Interviewer: The target is a DUF2384 domain-containing protein from Marinobacter sp. NP-4(2019), possibly just one domain of it: MPRTLQPRIHNLPSALRGAEMNTEDFEKLQAQAYAEVLELFSYDANEVDKWLLERVRGLNYMTPKEALQSEEGISKLRTLIGRLQHGIPT

The starting binder is an antibody Fv: VH: QVQLVQSGAEVKKPGSSVKVSCKASGGSIIDYAWSWVRQAPGQGLEWMGGISLFFAFKNYAQKFQGRVTITADESTSTAYMELSSLRSEDTAVYYCARKPNDGDKGGIVVWGKGTTVTVSS VL: QSVLTQPPSVSAAPGQKVTISCSGSSSNIGSYGVSWYQQLPGTAPKLLIYDNSNRPSGIPDRFSGSKSGTSATLGITGLQTGDEADYYCGTLEFTGKITWVFGGGTKLTVL

Modelled complex:
């Protein structure tokens, strides 16, 4: 039996999904957000793993890993990444 | 008017390191993105890298990757740039500069007066 | 070689107009707002223009900026001897990560 290639998705807690989004749509959204983090770091997985664990003030002191756990957190994370890529500084 | 106060001029030998400081007279260090820009004698401006505590993010120009370390200390409102393995070509004026993290799509807004670093034998 | 290309020098007489070009690519000027900086001799750079055409408070309206495609232009009218300086364009660049890039600078001489 081949192993799934979705280990990070398996680590995500079951969110409050019944009212908002089915599991397949949530996992797609999460995968999209994670891909955007990878691109931000030029696909350097070590730098991504470090950043995922940083308390980020622009995420109201949430870590990016915590933000990936909910639809609201993913929305905030993608907004933050967009600001970085579209001219919010550094 | 906010001022960025930089540490004093330095004379360094090749192979050593220099650490330049930049202290803001006002504003929280987290509210700004901080850049380091250098200018060799008679040359143009060269961006070295930057840091934003707001994003927990820092980035360096390719040319300096591996030799430059940029940090910020919120408790002292001070940003730092350390350049290692110095060569004569690193002789320059080093500027710190900042811009707001939010609400401004423009470039670097406030500049320090510069720190002269001379690398000679 | 600077990522953004500027003419090395320009000159004009007092009272005249000059333009300074800044040529880039879709990964920088084509995607991000352009800033212009004035560096008077012996001083730190000063922001003249941000987000292509906006002037910070205190910058007279004889300084103007524009962008078309992957090129930006700084215009200076009513030239004064005090305008003799180096002028730099700058903007963000994305080639897999976000960085800042400057033009090589343009020396303005007022004859």
């Amino acid at each position: 039996m081949p192993r799934t290639l979705q280990p990070r998705i398996h680590n995500l807690p079951s969110a409050l999904r019944g009212a908002e989004m089915n599991t397949e749509d949530f996992e797609k959204l999460q995968a999209q957000a994670y891909a955007e983090v990878l691109e931000l770091f030029s696909y350097d997985a070590n730098e991504v793993d470090k950043w995922l664990l940083e308390r980020v003030r622009g995420l109201n002191y949430m870590t990016p890993k915590e933000a990936l756990q909910s639809e609201e957190g993913i929305s905030k994370l993608r907004t933050l990444i967009g600001r970085l890529q579209h001219g919010i500084p550094t | 008017q906010v001022q960025l106060v930089q540490s004093g001029a330095e004379v360094k030998k090749p192979g050593s390191s220099v650490k330049v400081s930049c202290k803001a007279s006002g504003g929280s260090i987290i509210d700004y993105a901080w850049s380091w820009v250098r200018q060799a004698p008679g040359q143009g401006l060269e961006w070295m890298g930057g840091i934003s505590l707001f994003f927990a993010f820092k980035n360096y120009a390719q040319k300096f990757q591996g030799r430059v370390t940029i940090t910020a200390d919120e408790s002292t409102s001070t940003a730092y740039m350390e350049l290692s393995s110095l060569r004569s070509e690193d002789t320059a004026v080093y500027y710190c500069a900042r811009k707001p993290n939010d609400g401004d799509k423009g470039g670097i807004v406030v500049w320090g007066k510069g720190t002269t670093v001379t690398v000679s034998s | 070689q600077s990522v953004l290309t500027q003419p090395p020098s320009v000159s004009a007489a007092p009272g005249q107009k000059v333009t300074i070009s800044c040529s880039g690519s879709s990964s920088n000027i084509g995607s991000y707002g352009v800033s212009w900086y004035q560096q008077l001799p012996g001083t730190a750079p000063k922001l003249l223009i941000y987000d292509n055409s906006n002037r910070p408070s205190g910058i007279p309206d004889r300084f103007s900026g524009s962008k078309s495609g992957t090129s930006a232009t700084l215009g200076i009218t009513g030239l004064q001897t005090g305008d003799e300086a180096d002028y730099y364009c700058g903007t963000l660049e994305f080639t897999g990560k976000i960085t800042w890039v400057f033009g090589g600078g343009t020396k303005l001489t007022v004859l």

Where does it sit?

Designer: On a site combining helical residues, including L40, F41, W51, L80, R83 and L84, with the loop around R57 and the tail from G87 to T90. Binder residues carry HC or LC, for heavy or light chain, and all others are the target's. Numbering is sequential along each chain. Every structure and binding outcome here is computed, and none is measured.

Interviewer: Take HC G50R, HC N59Q, HC D102T and LC Y32A. HC G50 and HC N59 graze T90, HC D102 forms a salt bridge with R83, and LC Y32 brushes Q85. Can this variant out-bind the starting design in the predictions?

Designer: No, it ties, so the starting design remains the current lead. The salt bridge goes, and among the new residues only HC Q59 keeps a contact, lightly, with F41. The pose shifts, and fresh packing, including HC F57 on W51, may offset the losses.

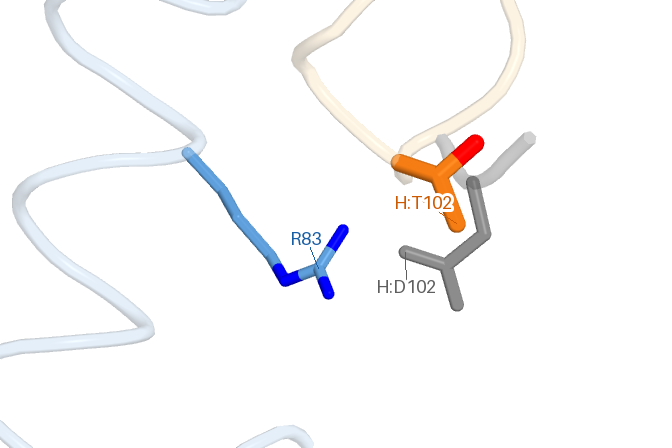
HC D102T beside target R83, with the old side chain gray, the new one orange and the target blue. Dashes in these pictures mark polar contacts in a single prediction; the text goes by what most predictions agree on, which may be fewer bonds.

Interviewer: HC F54 packs against G58 and R83, with a backbone hydrogen bond to G58. HC F55 lies against L80, R83, L84 and I88, its backbone bonded to W51. Where does HC F54Q with HC F55W land?

Designer: Far below the current lead in predicted binding, with no reliable pose. Glutamine gives up a nonpolar ring and tryptophan may crowd its neighbors, but either could be responsible.

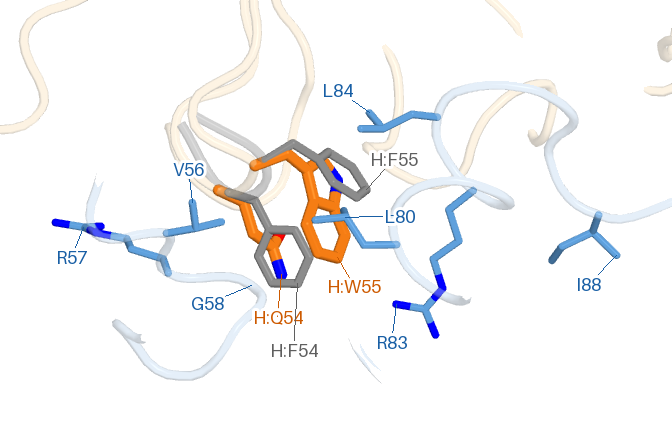
HC F54Q and HC F55W near target G58, L80, R83 and L84.

Interviewer: Verdict on HC F55L alone, replacing that ring against L80, R83, L84 and I88?

Designer: Strongly detrimental, by prediction, and the binder has no dependable placement. Leucine is still hydrophobic, so the patch probably needs the reach and flat face of a ring.

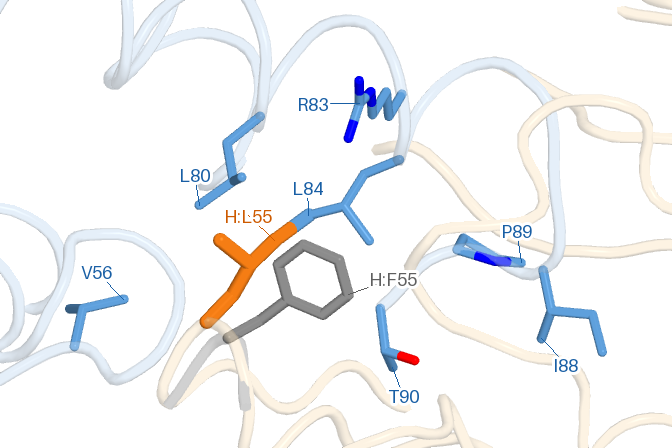
HC F55L among target L80, R83, L84 and I88.

Interviewer: HC F57 rests on L40, F41, L84 and T90, while HC S52 has no lasting contact. If the binder carries HC S52E, HC F57P, HC N59D and LC Y32F, the last two at those light contacts with T90 and Q85, does predicted binding strengthen?

Designer: No, it weakens sharply, and the docking is uncertain. Proline removes a ring and constrains the backbone, and two acids arrive near a nonpolar surface. Any of these could contribute.

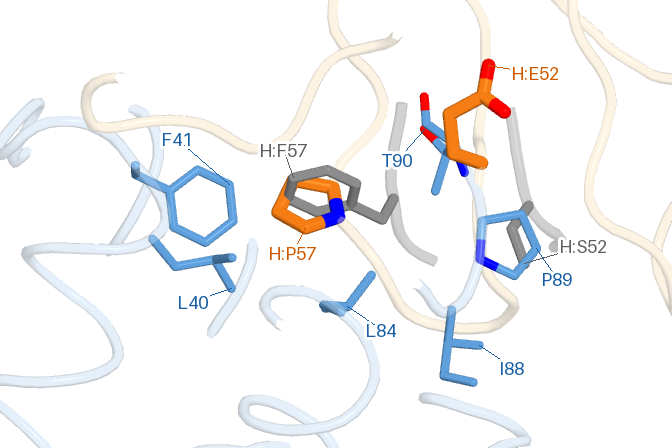
HC F57P and HC S52E overlaid on the earlier pose, near target L40, F41, L84 and T90.

Interviewer: Now HC F54Q, HC F55E, HC A56L and LC F94K. The rings sit on G58 and the L80 patch, HC A56 bonds to W51 through its backbone, and LC F94 skims E39. Can this variant beat the current lead?

Designer: No, it is predicted to fall far short, without a trustworthy pose. A charge against leucines is a plausible cost, though it isn't tested separately.

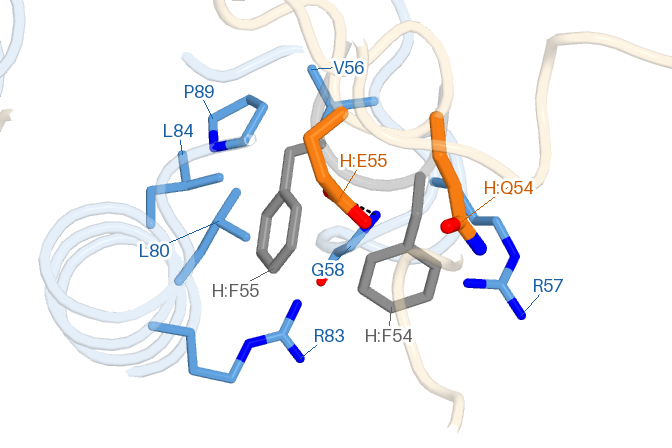
HC F55E and HC F54Q near target G58, L80, R83 and L84.

Interviewer: Where does HC F54L, HC F55Y, HC N101L and LC F94N land? Besides those same rings, it changes HC N101, which grazes R83 and I88, and the faint E39 contact.

Designer: Far below the current lead in the modelling, and how it sits is unresolved. With four simultaneous mutations, none can be singled out.

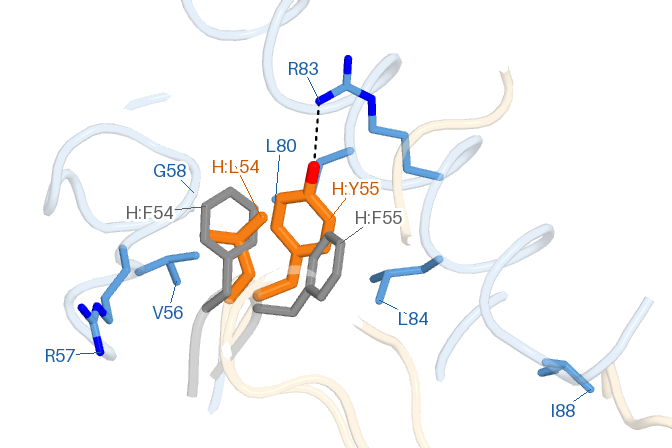
HC F55Y and HC F54L near target G58, L80, R83 and L84.

Interviewer: Verdict on HC F54G with HC F55L, again at the rings on G58 and the L80 patch?

Designer: Detrimental in the prediction, with no convincing pose. Losing both rings presumably costs packing. The drop is smaller than for HC F55L alone, which the contacts don't explain.

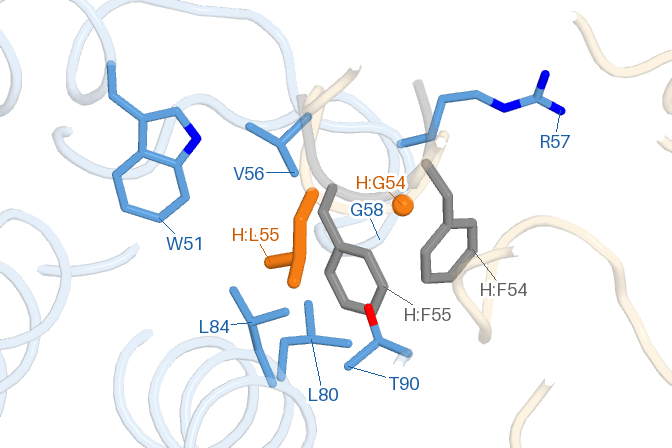
HC F55L and HC F54G near target W51, G58, L80 and L84.

Interviewer: HC K99 packs against P89, and HC N101 brushes R83 and I88. Would HC K99V with HC N101Q strengthen modelled binding?

Designer: No, it would weaken greatly, leaving the placement in doubt. Valine may be too short to reach the target's tail, though the glutamine could also matter.

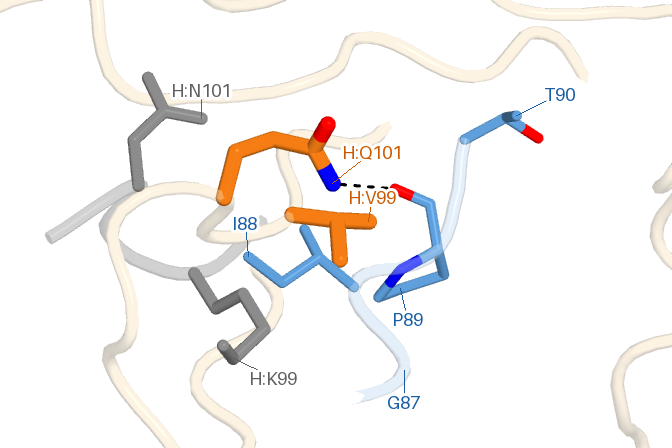
HC K99V and HC N101Q beside target G87, I88, P89 and T90.

Interviewer: LC E93 makes no persistent target contact. Can LC E93D out-bind the current lead?

Designer: Yes, it is predicted to, and it becomes the current lead. The aspartate doesn't engage the target either, but LC K97 gains a salt bridge with D44. The shorter side chain may act indirectly by adjusting CDR-L3.

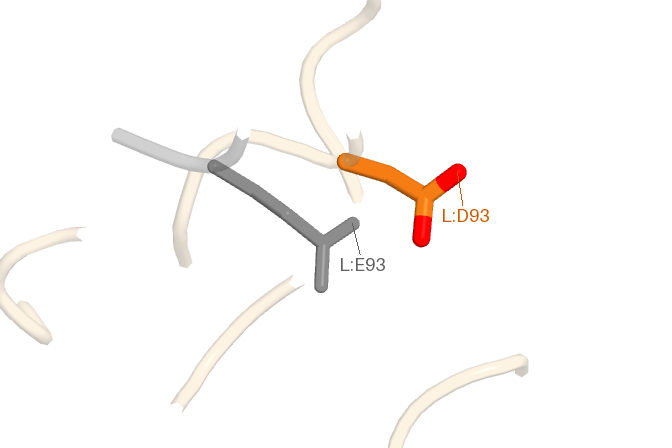
LC E93D, with no target residue close enough to draw.

Interviewer: HC W34 only just reaches P89. Where does HC W34T land?

Designer: On par in predicted binding, so it isn't kept. Threonine loses that contact, which apparently contributes little.

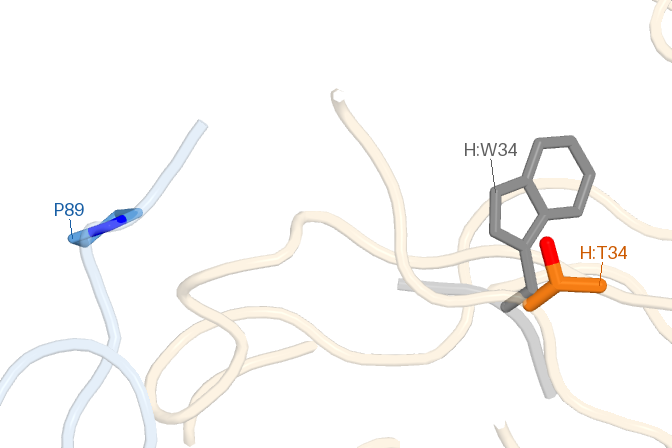
HC W34T near target P89.

Interviewer: Verdict on HC G103D with LC I98L? The glycine has no regular partner, and the isoleucine packs on I88.

Designer: Predicted to be detrimental. The aspartate finds no partner, and the leucine packs on Q85 instead. LC Y37 gains a hydrogen bond to the T90 backbone and LC F94 leans on E39, but the LC K97 bridge to D44 disappears. That trade may be unfavorable, or CDR-H3 may miss glycine's flexibility.

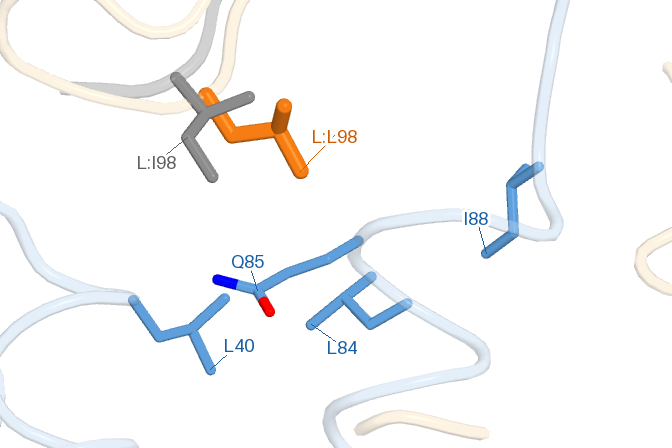
LC I98L near target L40, L84, Q85 and I88.

Interviewer: HC F57 covers L40, F41 and L84, and LC L92 meets I88. With HC F57E and LC L92I, would predicted binding get stronger?

Designer: No, it would get much weaker, with no credible pose. A carboxylate on that hydrophobic surface is the likelier problem, although the light-chain mutation isn't cleared.

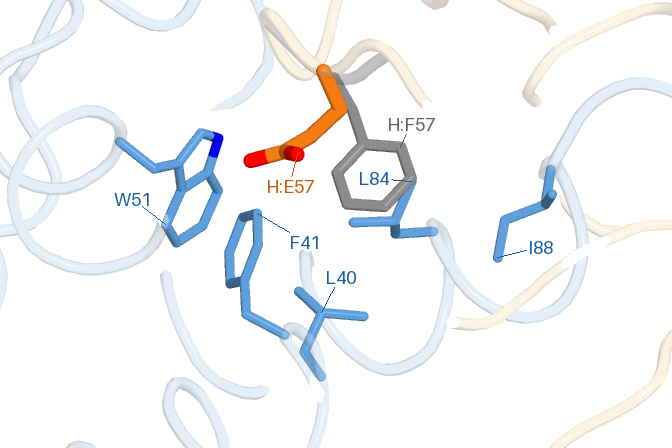
HC F57E overlaid on the earlier pose, near target L40, F41, W51 and L84.

Interviewer: Consider HC S35D, HC F54I, LC L92I and LC I98V. The serine grazes P89 and T90, the ring contacts G58, L80 and R83, and both light-chain residues touch I88. Can it outdo the current lead?

Designer: No, computed binding falls far short, and no arrangement is dependable. The variant reshapes nonpolar contacts and adds a charge near the tail, and those effects can't be separated.

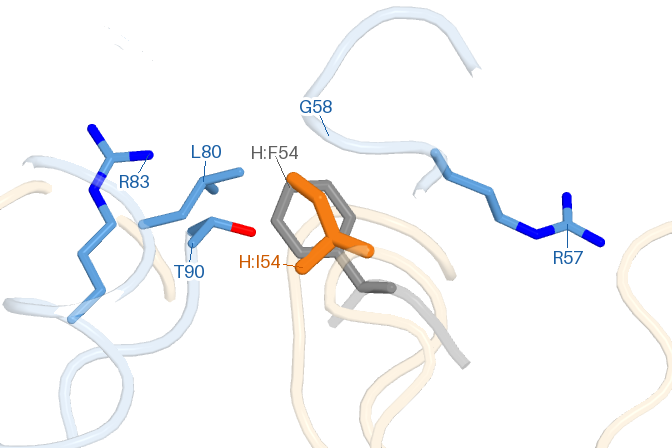
HC F54I near target R57, G58, L80 and R83.

Interviewer: Where does HC I30V, HC G106N, HC I108L and LC I98P land? HC I30 packs on R57 and LC I98 on I88, while the other two have no stable contact.

Designer: Above the current lead in the predictions, so all four carry forward. HC V30 still meets R57, the CDR-H3 pair stays off the target, and LC P98 lightly touches L40 and L84. The bridge to D44 is lost, so it seems dispensable. The contacts don't explain the gain, though proline might stiffen CDR-L3 usefully.

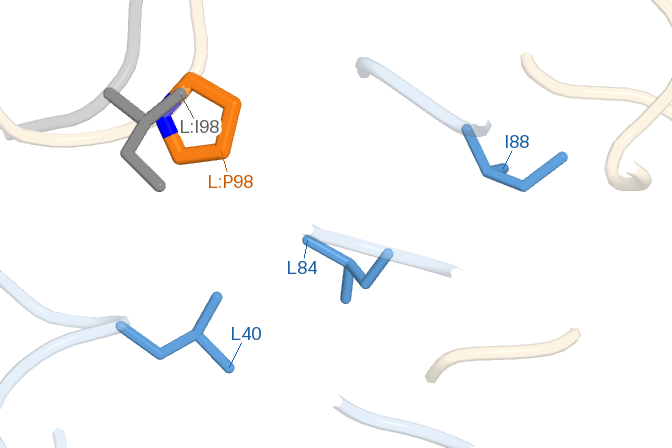
LC I98P near target L40, L84 and I88.

Interviewer: Verdict on HC F54L by itself, where the ring packs on G58 and R83 and the backbone bonds to G58?

Designer: Detrimental, as modelled. Leucine keeps the hydrogen bond and packs on R57 and G58, but no longer on R83. The ring probably spans this surface better.

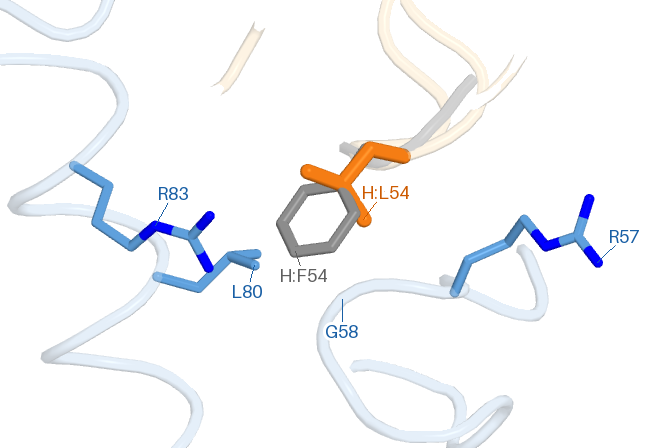
HC F54L near target R57, G58, L80 and R83.

Interviewer: HC K99 now just brushes G87, I88 and P89. Would HC K99E strengthen predicted binding?

Designer: No, it would weaken it severely. Glutamate holds no steady contact. Lysine's length and positive charge likely suit the tail's backbone carbonyls, and neither glutamate nor the earlier valine offers those.

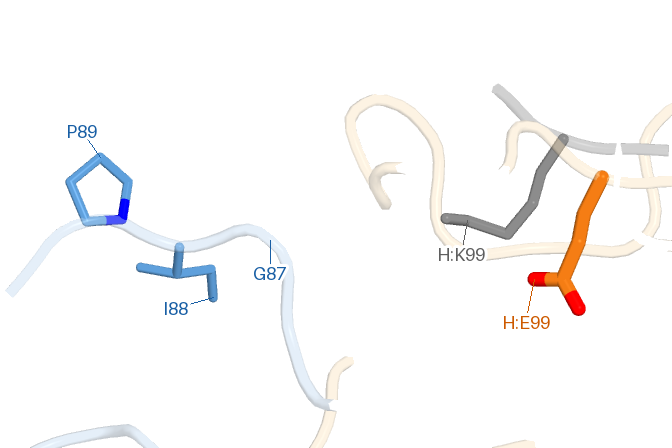
HC K99E beside target G87, I88 and P89.

Interviewer: HC F55 packs on L80, R83 and L84, its backbone bonded to W51, and HC D104 has no consistent partner. Can HC F55Y with HC D104S out-bind the current lead?

Designer: Yes, by prediction it can, and both are kept. Tyrosine preserves those contacts and adds P89, while the serine stays unengaged. HC A33 packs on P89, and HC K99 bonds to the I88 backbone and rests on T90. The tail seems better held, though either mutation could be responsible. The earlier loss involving this tyrosine may therefore reflect its companions.

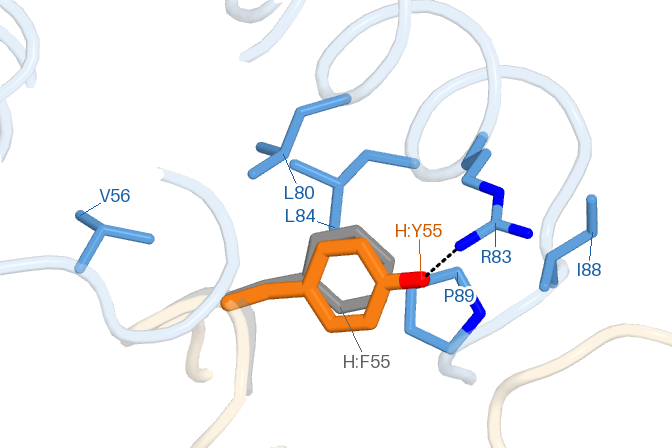
HC F55Y among target L80, R83, L84 and P89.

Interviewer: Where does HC Y55Q with HC K99V land? It replaces the ring on L80, R83, L84 and P89, and the lysine holding I88 and T90.

Designer: Far below the current lead in computed binding. Glutamine retains the W51 bond, L80 and L84, but loses R83 and P89, and valine makes no lasting contact. The pose shifts and HC A33 leaves the tail. New contacts with L80, V56 and S42 apparently don't compensate.

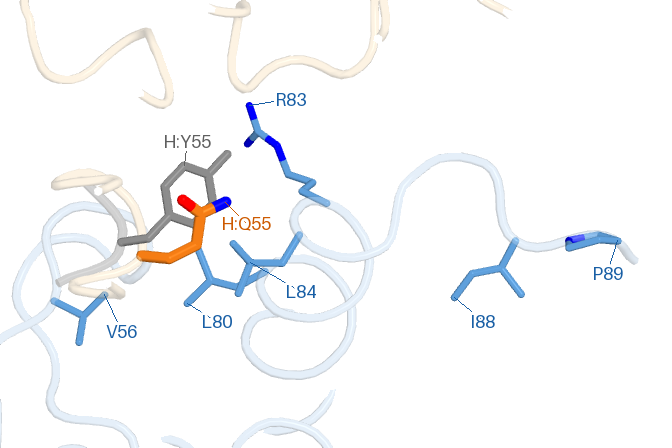
HC Y55Q among target L80, R83, L84 and P89.

Interviewer: Which design is best overall?

Designer: The one with HC I30V, HC F55Y, HC D104S, HC G106N, HC I108L, LC E93D and LC I98P. It is predicted to bind far better than the start, with moderate confidence in the interface: VH: QVQLVQSGAEVKKPGSSVKVSCKASGGSIVDYAWSWVRQAPGQGLEWMGGISLFYAFKNYAQKFQGRVTITADESTSTAYMELSSLRSEDTAVYYCARKPNDGSKNGLVVWGKGTTVTVSS VL: QSVLTQPPSVSAAPGQKVTISCSGSSSNIGSYGVSWYQQLPGTAPKLLIYDNSNRPSGIPDRFSGSKSGTSATLGITGLQTGDEADYYCGTLDFTGKPTWVFGGGTKLTVL

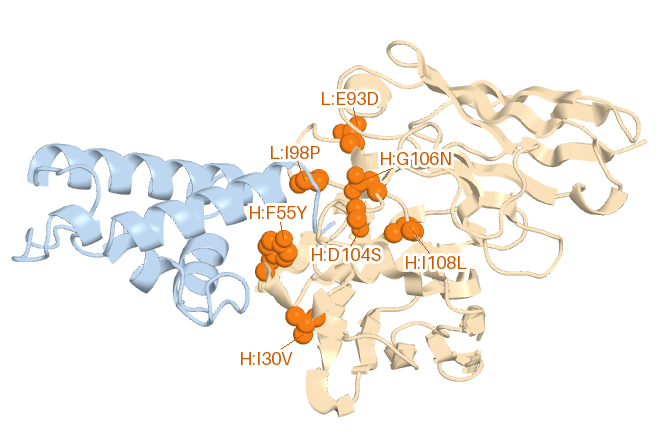
The final complex, with the target pale blue, the binder pale orange and the changed side chains as orange spheres.

Interviewer: What does this target want from a binder?

Designer: The predictions favor aromatic side chains on CDR-H2: HC F54 at R57 and G58, tyrosine or phenylalanine at HC 55 against L80, R83 and L84, and HC F57 over L40, F41 and L84. The case for HC F57 is less direct, since it never changes alone. Backbone hydrogen bonds to W51 and G58 accompany this packing.

They also favor a held tail, with a long, positive HC K99 reaching the I88 backbone and T90, and a small HC A33 against P89. In the final model, LC L92, LC P98 and LC W100 also surround T90, while salt bridges join HC E74 to R57 and LC K97 to E47. Residues off the interface can matter too, as the preference for aspartate at LC 93 suggests.

What they disfavor most clearly is leucine at HC 54 or HC 55 and a charge reversal at HC 99. Acids facing the hydrophobic patches and valine at HC 99 also look best avoided, though those appear only alongside other mutations.